The binder covered a patch of loops on a pentapeptide repeat-containing protein from an Actinomycetes bacterium. The patch ran from small serines, threonines and glycines to a flank of tyrosines and arginines, and the 63-residue minibinder lay across it with its second and third helices. All structures and outcomes here were predicted by a model, and none was measured.

Target: MTGENSALIVNGYTIEPGARLSGAYLTGADLAGVDLSRADLSSAHLSGANLSGANLTGTTLTGADLTDANLSGAQLSDSYLTGAHMTGSDLSDADLTRANMRGALLADATTTGAILTDTYLPRGFSADK

Starting binder: QDLYYKIKKKFSLAKNEEEFEKYRSDFIAEFVLEKMKYSGLSEEELNKALDEIDEMWDELKKQ

Co-folded model of the target and the binder:
Amino acid sequence: MTGENSALIVNGYTIEPGARLSGAYLTGADLAGVDLSRADLSSAHLSGANLSGANLTGTTLTGADLTDANLSGAQLSDSYLTGAHMTGSDLSDADLTRANMRGALLADATTTGAILTDTYLPRGFSADK
Amino acid sequence: QDLYYKIKKKFSLAKNEEEFEKYRSDFIAEFVLEKMKYSGLSEEELNKALDEIDEMWDELKKQ
Repeated sequence: MTGENSALIVNGYTIEPGARLSGAYLTGADLAGVDLSRADLSSAHLSGANLSGANLTGTTLTGADLTDANLSGAQLSDSYLTGAHMTGSDLSDADLTRANMRGALLADATTTGAILTDTYLPRGFSADK
Repeated sequence: QDLYYKIKKKFSLAKNEEEFEKYRSDFIAEFVLEKMKYSGLSEEELNKALDEIDEMWDELKKQ
């Protein structure tokens, strides 16, 4: 019995590294500080979700709805945010090193302090200071 | 089959700049998801294809 871990469950989904969450319904979910490294969140419904400080390293968020999501301080290195809807999202202090953000919608997103080393950025993108 | 034709069709549906960027974004997401399922494209090859897609969208915007 020793060694069993309680799974973190949000909206009925198991939240863990490598989770398969394509299309998951997580609107407004509290996911602050969770470890979703290498998860598949493609097309996930994450509008208004709190992902502040989450480990999203190597995560696929292609086509996800992150409208108004809080991603402040999130670890997004090596992630795919291709075509993600990120209007109004908070990316302040996020680590976007080597993230692919081609086609992402970033209108009104906050990027103050974000790390954009080797990041693939959408056309017309300008980072905050 | 014709990537330019697919893009032109989506472009023709947009009524304003906001819709245009949304449709470009959605097209790119769909393209990337398809390539992740069915091909072994390297990141370099993927980004080169995305450059071509962005160029086609920009050209159509100029008319």

Each mutant was made from the best design so far, called the baseline, and compared with it. Replacements always refer to the binder.

## Mutant 1

Arginine went in place of Glu21, lysine in place of Asn47 and leucine in place of Asp54. On the target, Glu21 had grazed Leu105, Asn47 had hydrogen-bonded to Asn100 and touched Tyr120, and Asp54 had salt-bridged Arg102 and Arg123. The predicted verdict was severe impairment. No reliable pose emerged, perhaps because the binder had shed acids and gained bases while facing two arginines.

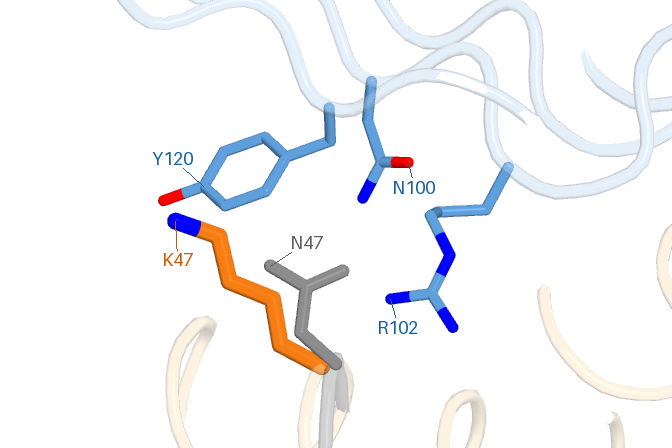
Lysine (orange) in place of Asn47 (gray), overlaid on the earlier pose, with target Asn100, Arg102 and Tyr120 (blue). Only one of the repeated predictions is pictured each time, with dashes for its possible hydrogen bonds; the text counts only contacts that most of the models share.

## Mutant 2

This had glutamine in place of Glu21 and valine in place of Arg24, which had sat near the target's like-charged Arg123. Adding these was expected to make binding much weaker. Gln21 still brushed target Leu105, while Val24 had no lasting partner. The contacts did not explain the drop.

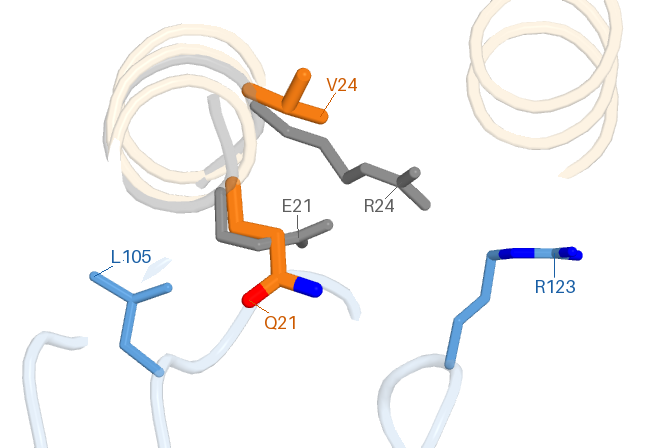
Glutamine in place of Glu21 and valine in place of Arg24, with target Leu105 and Arg123.

## Mutant 3

Methionine went in place of Glu21, tyrosine in place of Ala29 and alanine in place of Leu50. Ala29 had rested on target Gly83, and Leu50 on target Arg102, with a backbone hydrogen bond. The trio likely disfavored complex formation strongly. The model could not place the binder confidently, and a ring in an alanine-sized space was one plausible cause.

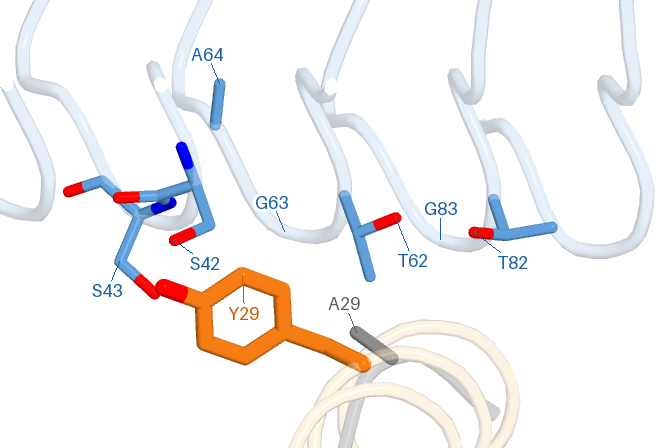
Tyrosine in place of Ala29, overlaid on the earlier pose, with target Thr62, Gly63 and Gly83.

## Mutant 4

This carried alanine in place of Val32, valine in place of Leu46 and asparagine in place of Asp54. Val32 had leaned on target Thr62 and Thr82, Leu46 had skimmed target Tyr80, and Asp54 had paired with both arginines. By the model's reckoning, it was a weaker binder than the baseline. Ala32 hardly reached the threonines, Val46 lost contact, and neutral Asn54 touched Arg123 without salt bridges. Lost packing and lost charge may both have contributed.

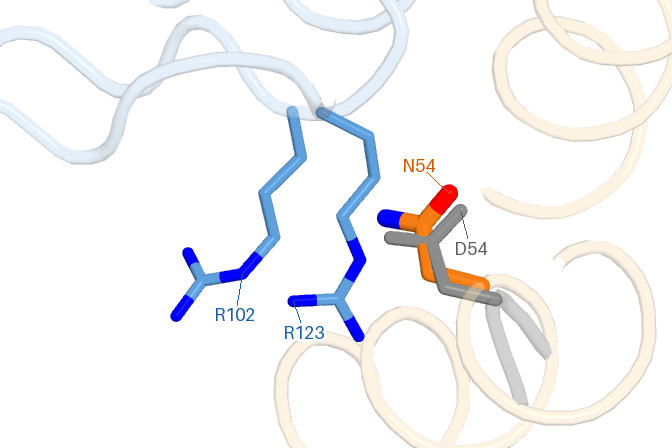
Asparagine in place of Asp54, with target Arg102 and Arg123.

## Mutant 5

Valine went in place of Ser25, histidine in place of Ala29 and tryptophan in place of Asn47. Ser25 had hydrogen-bonded to the target backbone at Gly83 and Gly103, beside Ala29, while Asn47 had bonded to target Asn100. The model suggested far lower affinity. It found no dependable pose, possibly because all three side chains grew and valine lacks serine's hydroxyl.

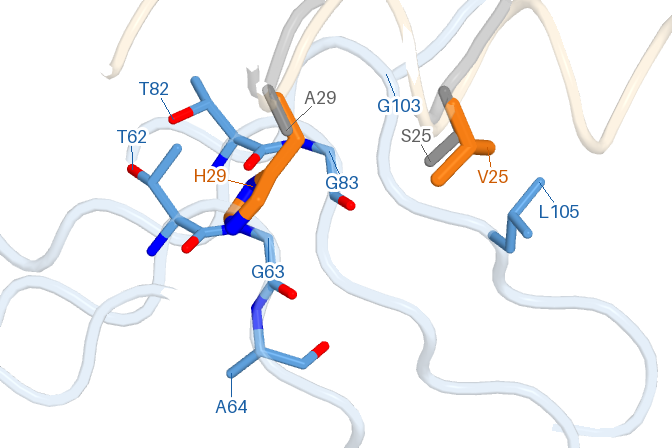
Valine in place of Ser25 and histidine in place of Ala29, overlaid on the earlier pose, with target Gly83 and Gly103.

## Mutant 6

Histidine went in place of the backbone-binding Ser25, and tyrosine in place of Asp51, a salt-bridge partner of target Arg102. The computed verdict was major impairment. The pose was uncertain. Histidine probably fitted poorly against the target's glycines, and tyrosine offered Arg102 no negative charge.

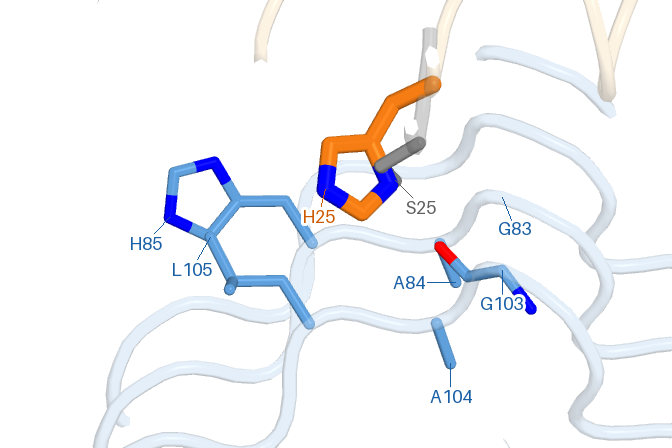
Histidine in place of Ser25, with target Gly83, His85, Gly103 and Leu105.

## Mutant 7

This had tyrosine in place of Phe20, which had no regular target contact, and aspartate in place of Glu55, which had just reached target Arg123. The pair was predicted to tighten binding, and this became the baseline. Tyr20 stayed off the target, but Asp55 salt-bridged Arg123, and binder Asp51 gained a backbone hydrogen bond to that arginine. The shorter acid may have positioned its charge better, although it was not tested alone.

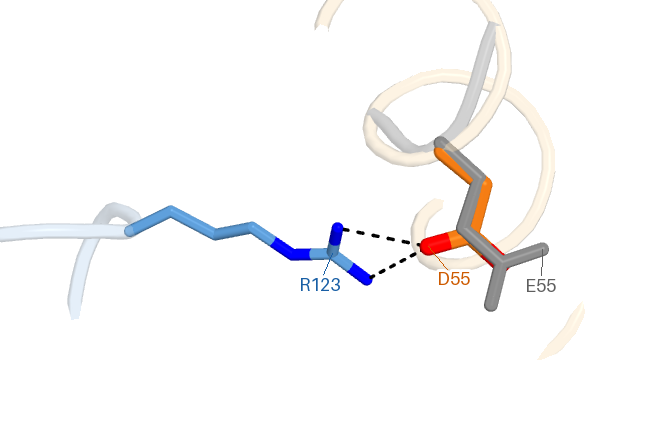
Aspartate in place of Glu55, with target Arg123.

## Mutant 8

Leucine went in place of Lys8, valine in place of Ala14 and serine in place of Lys62, all without lasting target contacts. In the model, these likely disfavored complex formation. The new residues also stayed clear, while binder Lys22 lost its packing on target His85. Any effect was presumably indirect.

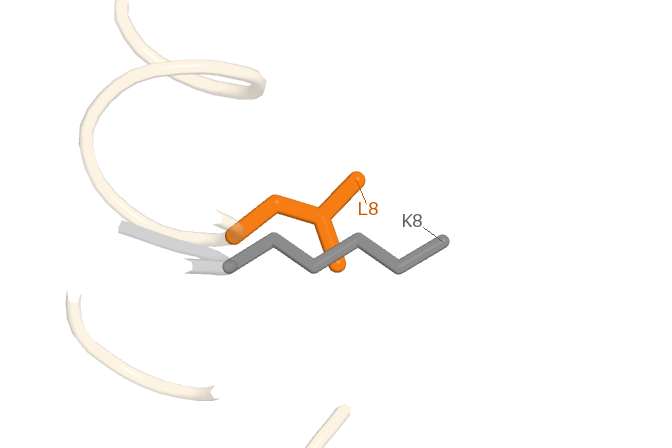
Leucine in place of Lys8, with no target residue close enough to draw.

## Mutant 9

This had glutamine in place of Ser12 and serine in place of Ala49, neither an interface residue. The model reckoned it about as good a binder as the baseline, which was retained. Neither new side chain engaged the target.

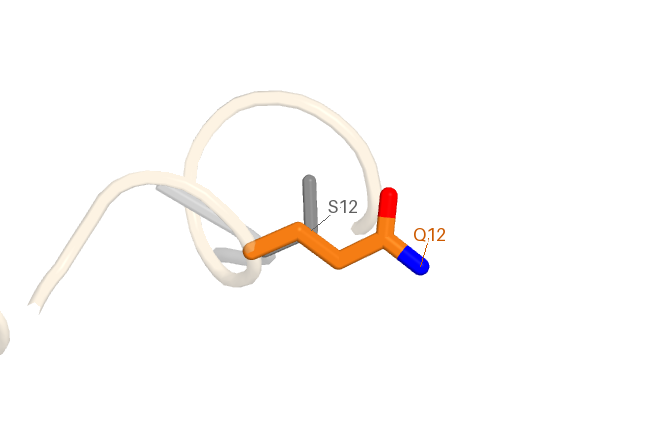
Glutamine in place of Ser12, with no target residue in drawing range.

## Mutant 10

Valine went in place of Glu21, at the edge of target Leu105, and leucine in place of Ala29, over target Gly83. Modelled affinity ended up much lower. No convincing pose formed, as with the other bulky residues at 29. Crowding seemed likely, though Glu21 had changed too.

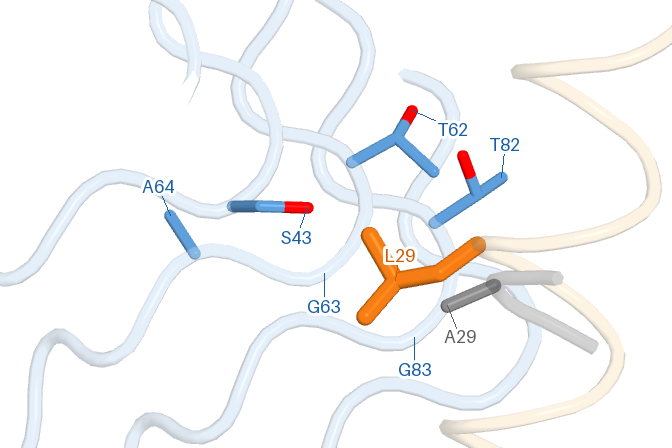
Leucine in place of Ala29, overlaid on the earlier pose, with target Thr62, Gly63 and Gly83.

## Mutant 11

Arginine went in place of Lys10, valine in place of Ala14 and glutamine in place of Lys35, none of which had steadily touched the target. The predicted verdict was improvement, making this the baseline. The new residues made no stable contacts either, and binder Arg24 moved near target Arg123 again, so the interface offered no explanation. Val14 had also appeared in mutant 8, leaving its own effect unclear.

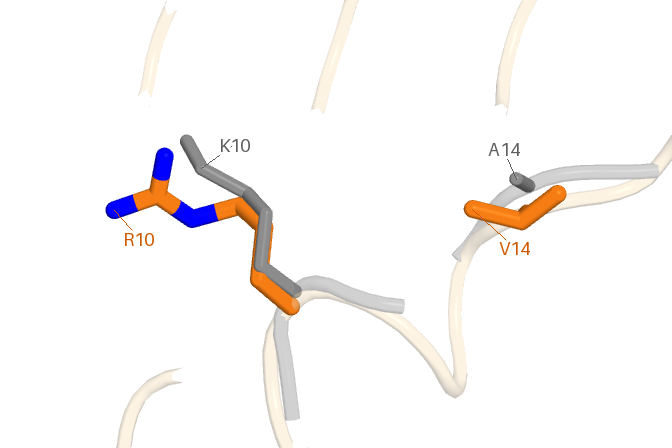
Arginine in place of Lys10 and valine in place of Ala14, with no target residue near enough to show.

## Mutant 12

This had lysine in place of Val32, which had covered target Thr62 and Thr82, and isoleucine in place of Leu50, on target Arg102. Binding was expected to weaken. Lys32 kept both threonines and reached target Tyr80, which binder Met36 no longer touched. Ile50 kept its packing but lost the backbone hydrogen bond. Both shapes may have fitted less well.

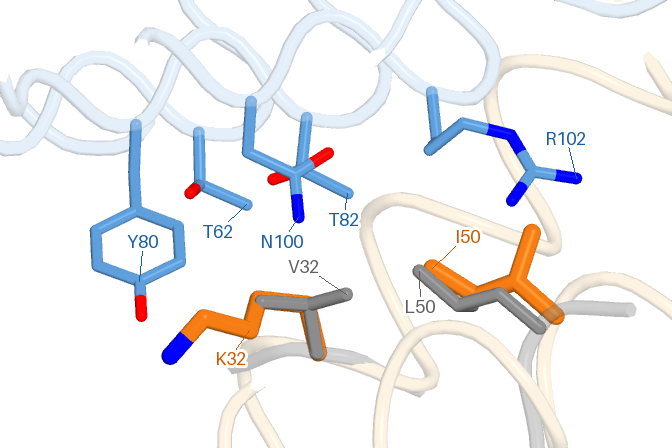
Lysine in place of Val32 and isoleucine in place of Leu50, with target Thr62, Tyr80, Thr82 and Arg102.

## Mutant 13

Methionine went in place of Leu33, lysine in place of Leu46 and glutamate in place of Asp51. On the target, Leu33 had touched Thr62, Leu46 had grazed Tyr80 and Asn100, and Asp51 had held both arginines. The set likely worked strongly against the modelled complex. Met33 added target Ser42 and Lys46 still skimmed Tyr80, but Glu51 scarcely met either arginine. Position 51 seemed to need aspartate's length as well as its charge.

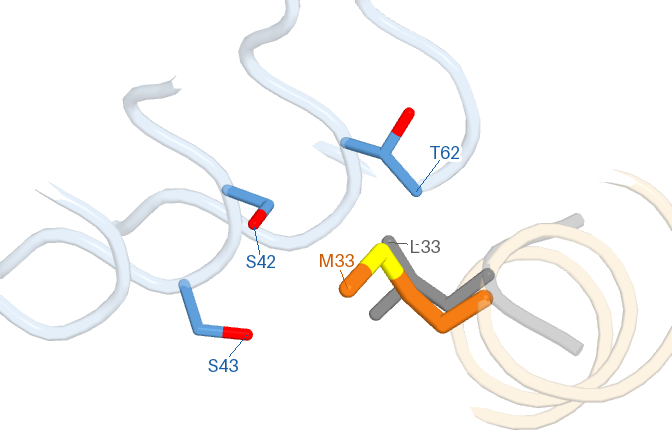
Methionine in place of Leu33, with target Ser42, Ser43 and Thr62.

## Mutant 14

Serine went in place of Leu50 and alanine in place of Asp55, the partners of target Arg102 and Arg123 respectively. The model judged this a far weaker binder. Both small residues fell almost out of contact, and binder Ile28 and Val32 lost some packing, suggesting that the loosening spread to the second helix.

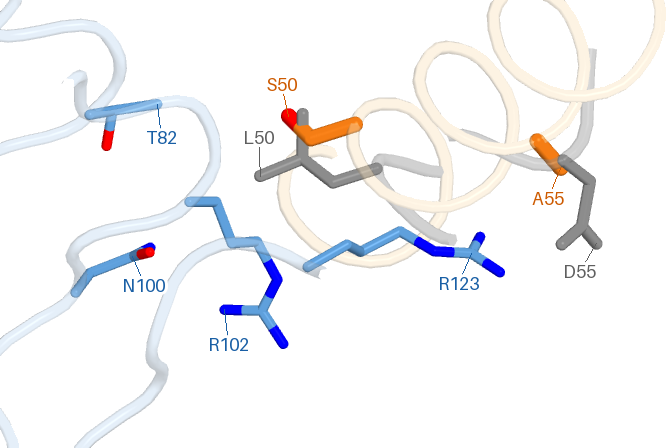
Serine in place of Leu50 and alanine in place of Asp55, with target Arg102 and Arg123.

## Mutant 15

This carried glutamine in place of Leu33, on target Thr62, plus methionine in place of Leu50 and arginine in place of Asp51, both on target Arg102. Predicted affinity fell sharply. Gln33 hydrogen-bonded to target Ser43 and the Thr62 backbone, and Met50 packed against target Thr82 and Arg102. However, Arg51 faced Arg102, and binder Asp54 lost its bridge there. Repulsion probably outweighed the new contacts.

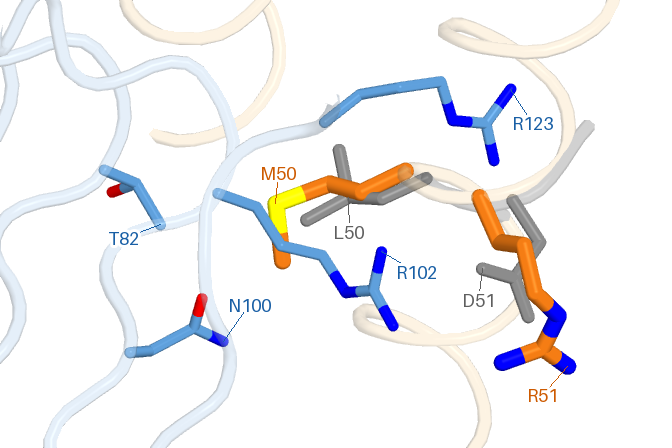
Methionine in place of Leu50 and arginine in place of Asp51, with target Thr82, Arg102 and Arg123.

## Mutant 16

Lysine went in place of Glu21, leucine in place of Glu43 and isoleucine in place of Asp51. Their target partners had been Leu105 (faintly), Tyr80 (through a hydrogen bond) and the two arginines, respectively. The computed verdict was heavy impairment. No trustworthy pose remained, plausibly because nonpolar side chains could replace neither the hydrogen bond nor the salt bridge.

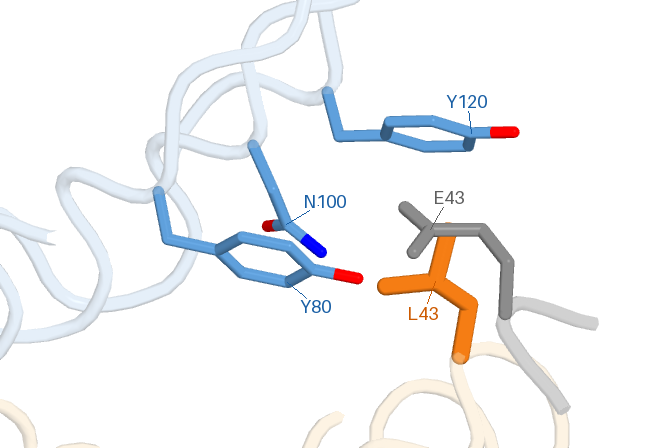
Leucine in place of Glu43, overlaid on the earlier pose, with target Tyr80, Asn100 and Tyr120.

## Mutant 17

Leucine went in place of Lys22, aspartate in place of Ser25 and lysine in place of Leu33. These had met target His85, the glycine backbones and Thr62, respectively. Binding was predicted to be much weaker. The binder shifted: Asp25 bonded to the target backbone at Arg123 and Gly124, Leu22 grazed Gly124, and Lys33 lost contact. Binder Asp26 also released His85. Aspartate apparently could not stand in for the small hydroxyl.

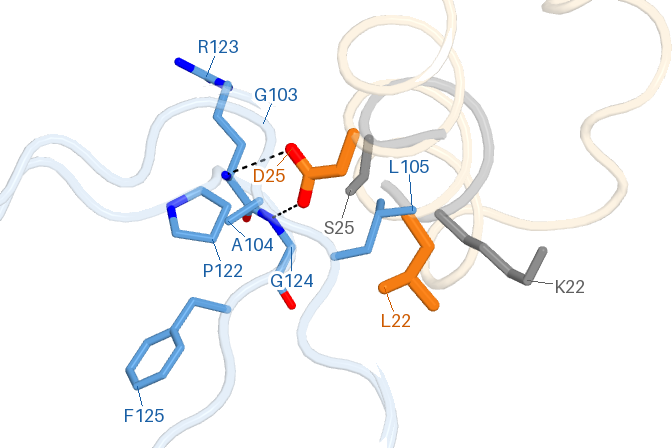
Aspartate in place of Ser25 and leucine in place of Lys22, with the old binder overlaid on the new pose and target Gly103, Arg123 and Gly124.

## What the predictions favored

The best design was mutant 11, which carried Arg10, Val14, Tyr20, Gln35 and Asp55. It had a confidently modelled interface and was predicted to bind better than the starting design.

Final binder: QDLYYKIKKRFSLVKNEEEYEKYRSDFIAEFVLEQMKYSGLSEEELNKALDEIDDMWDELKKQ

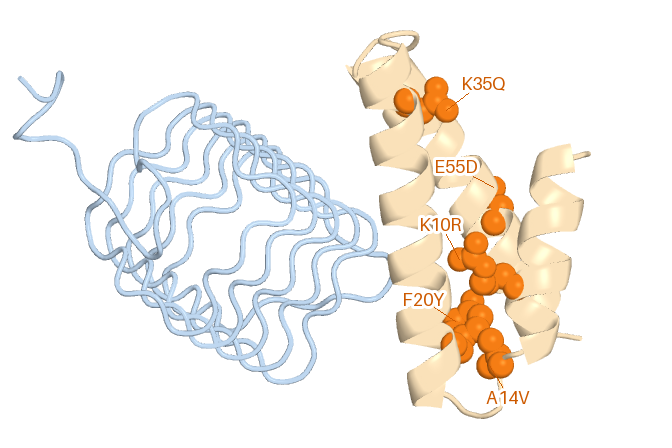
The final complex, with the target pale blue, the binder pale orange and the changed side chains as orange spheres.

Since replacements always came in groups, preferences at single positions were inferences. On the second helix, the predictions favored small residues against the target's glycines: serine at 25 for backbone hydrogen bonds, and alanine at 29. Nonpolar Val32, Leu33 and Met36 covered the target's threonines and Tyr80, while Asp26 hydrogen-bonded to its His85.

On the third helix, they favored aspartates at 51, 54, 55 and 58 around target Arg102 and Arg123, with leucine at 50 against Arg102. Glu43 and Asn47 supplied hydrogen bonds to target Tyr80 and Asn100.

The changes to avoid were bulk at 25 or 29, a smaller side chain at 32 or 50, and any loss, lengthening or reversal of the acids facing the arginines. Glu21 was also best left alone, since every mutant that changed it fared far worse in the model despite its marginal contact.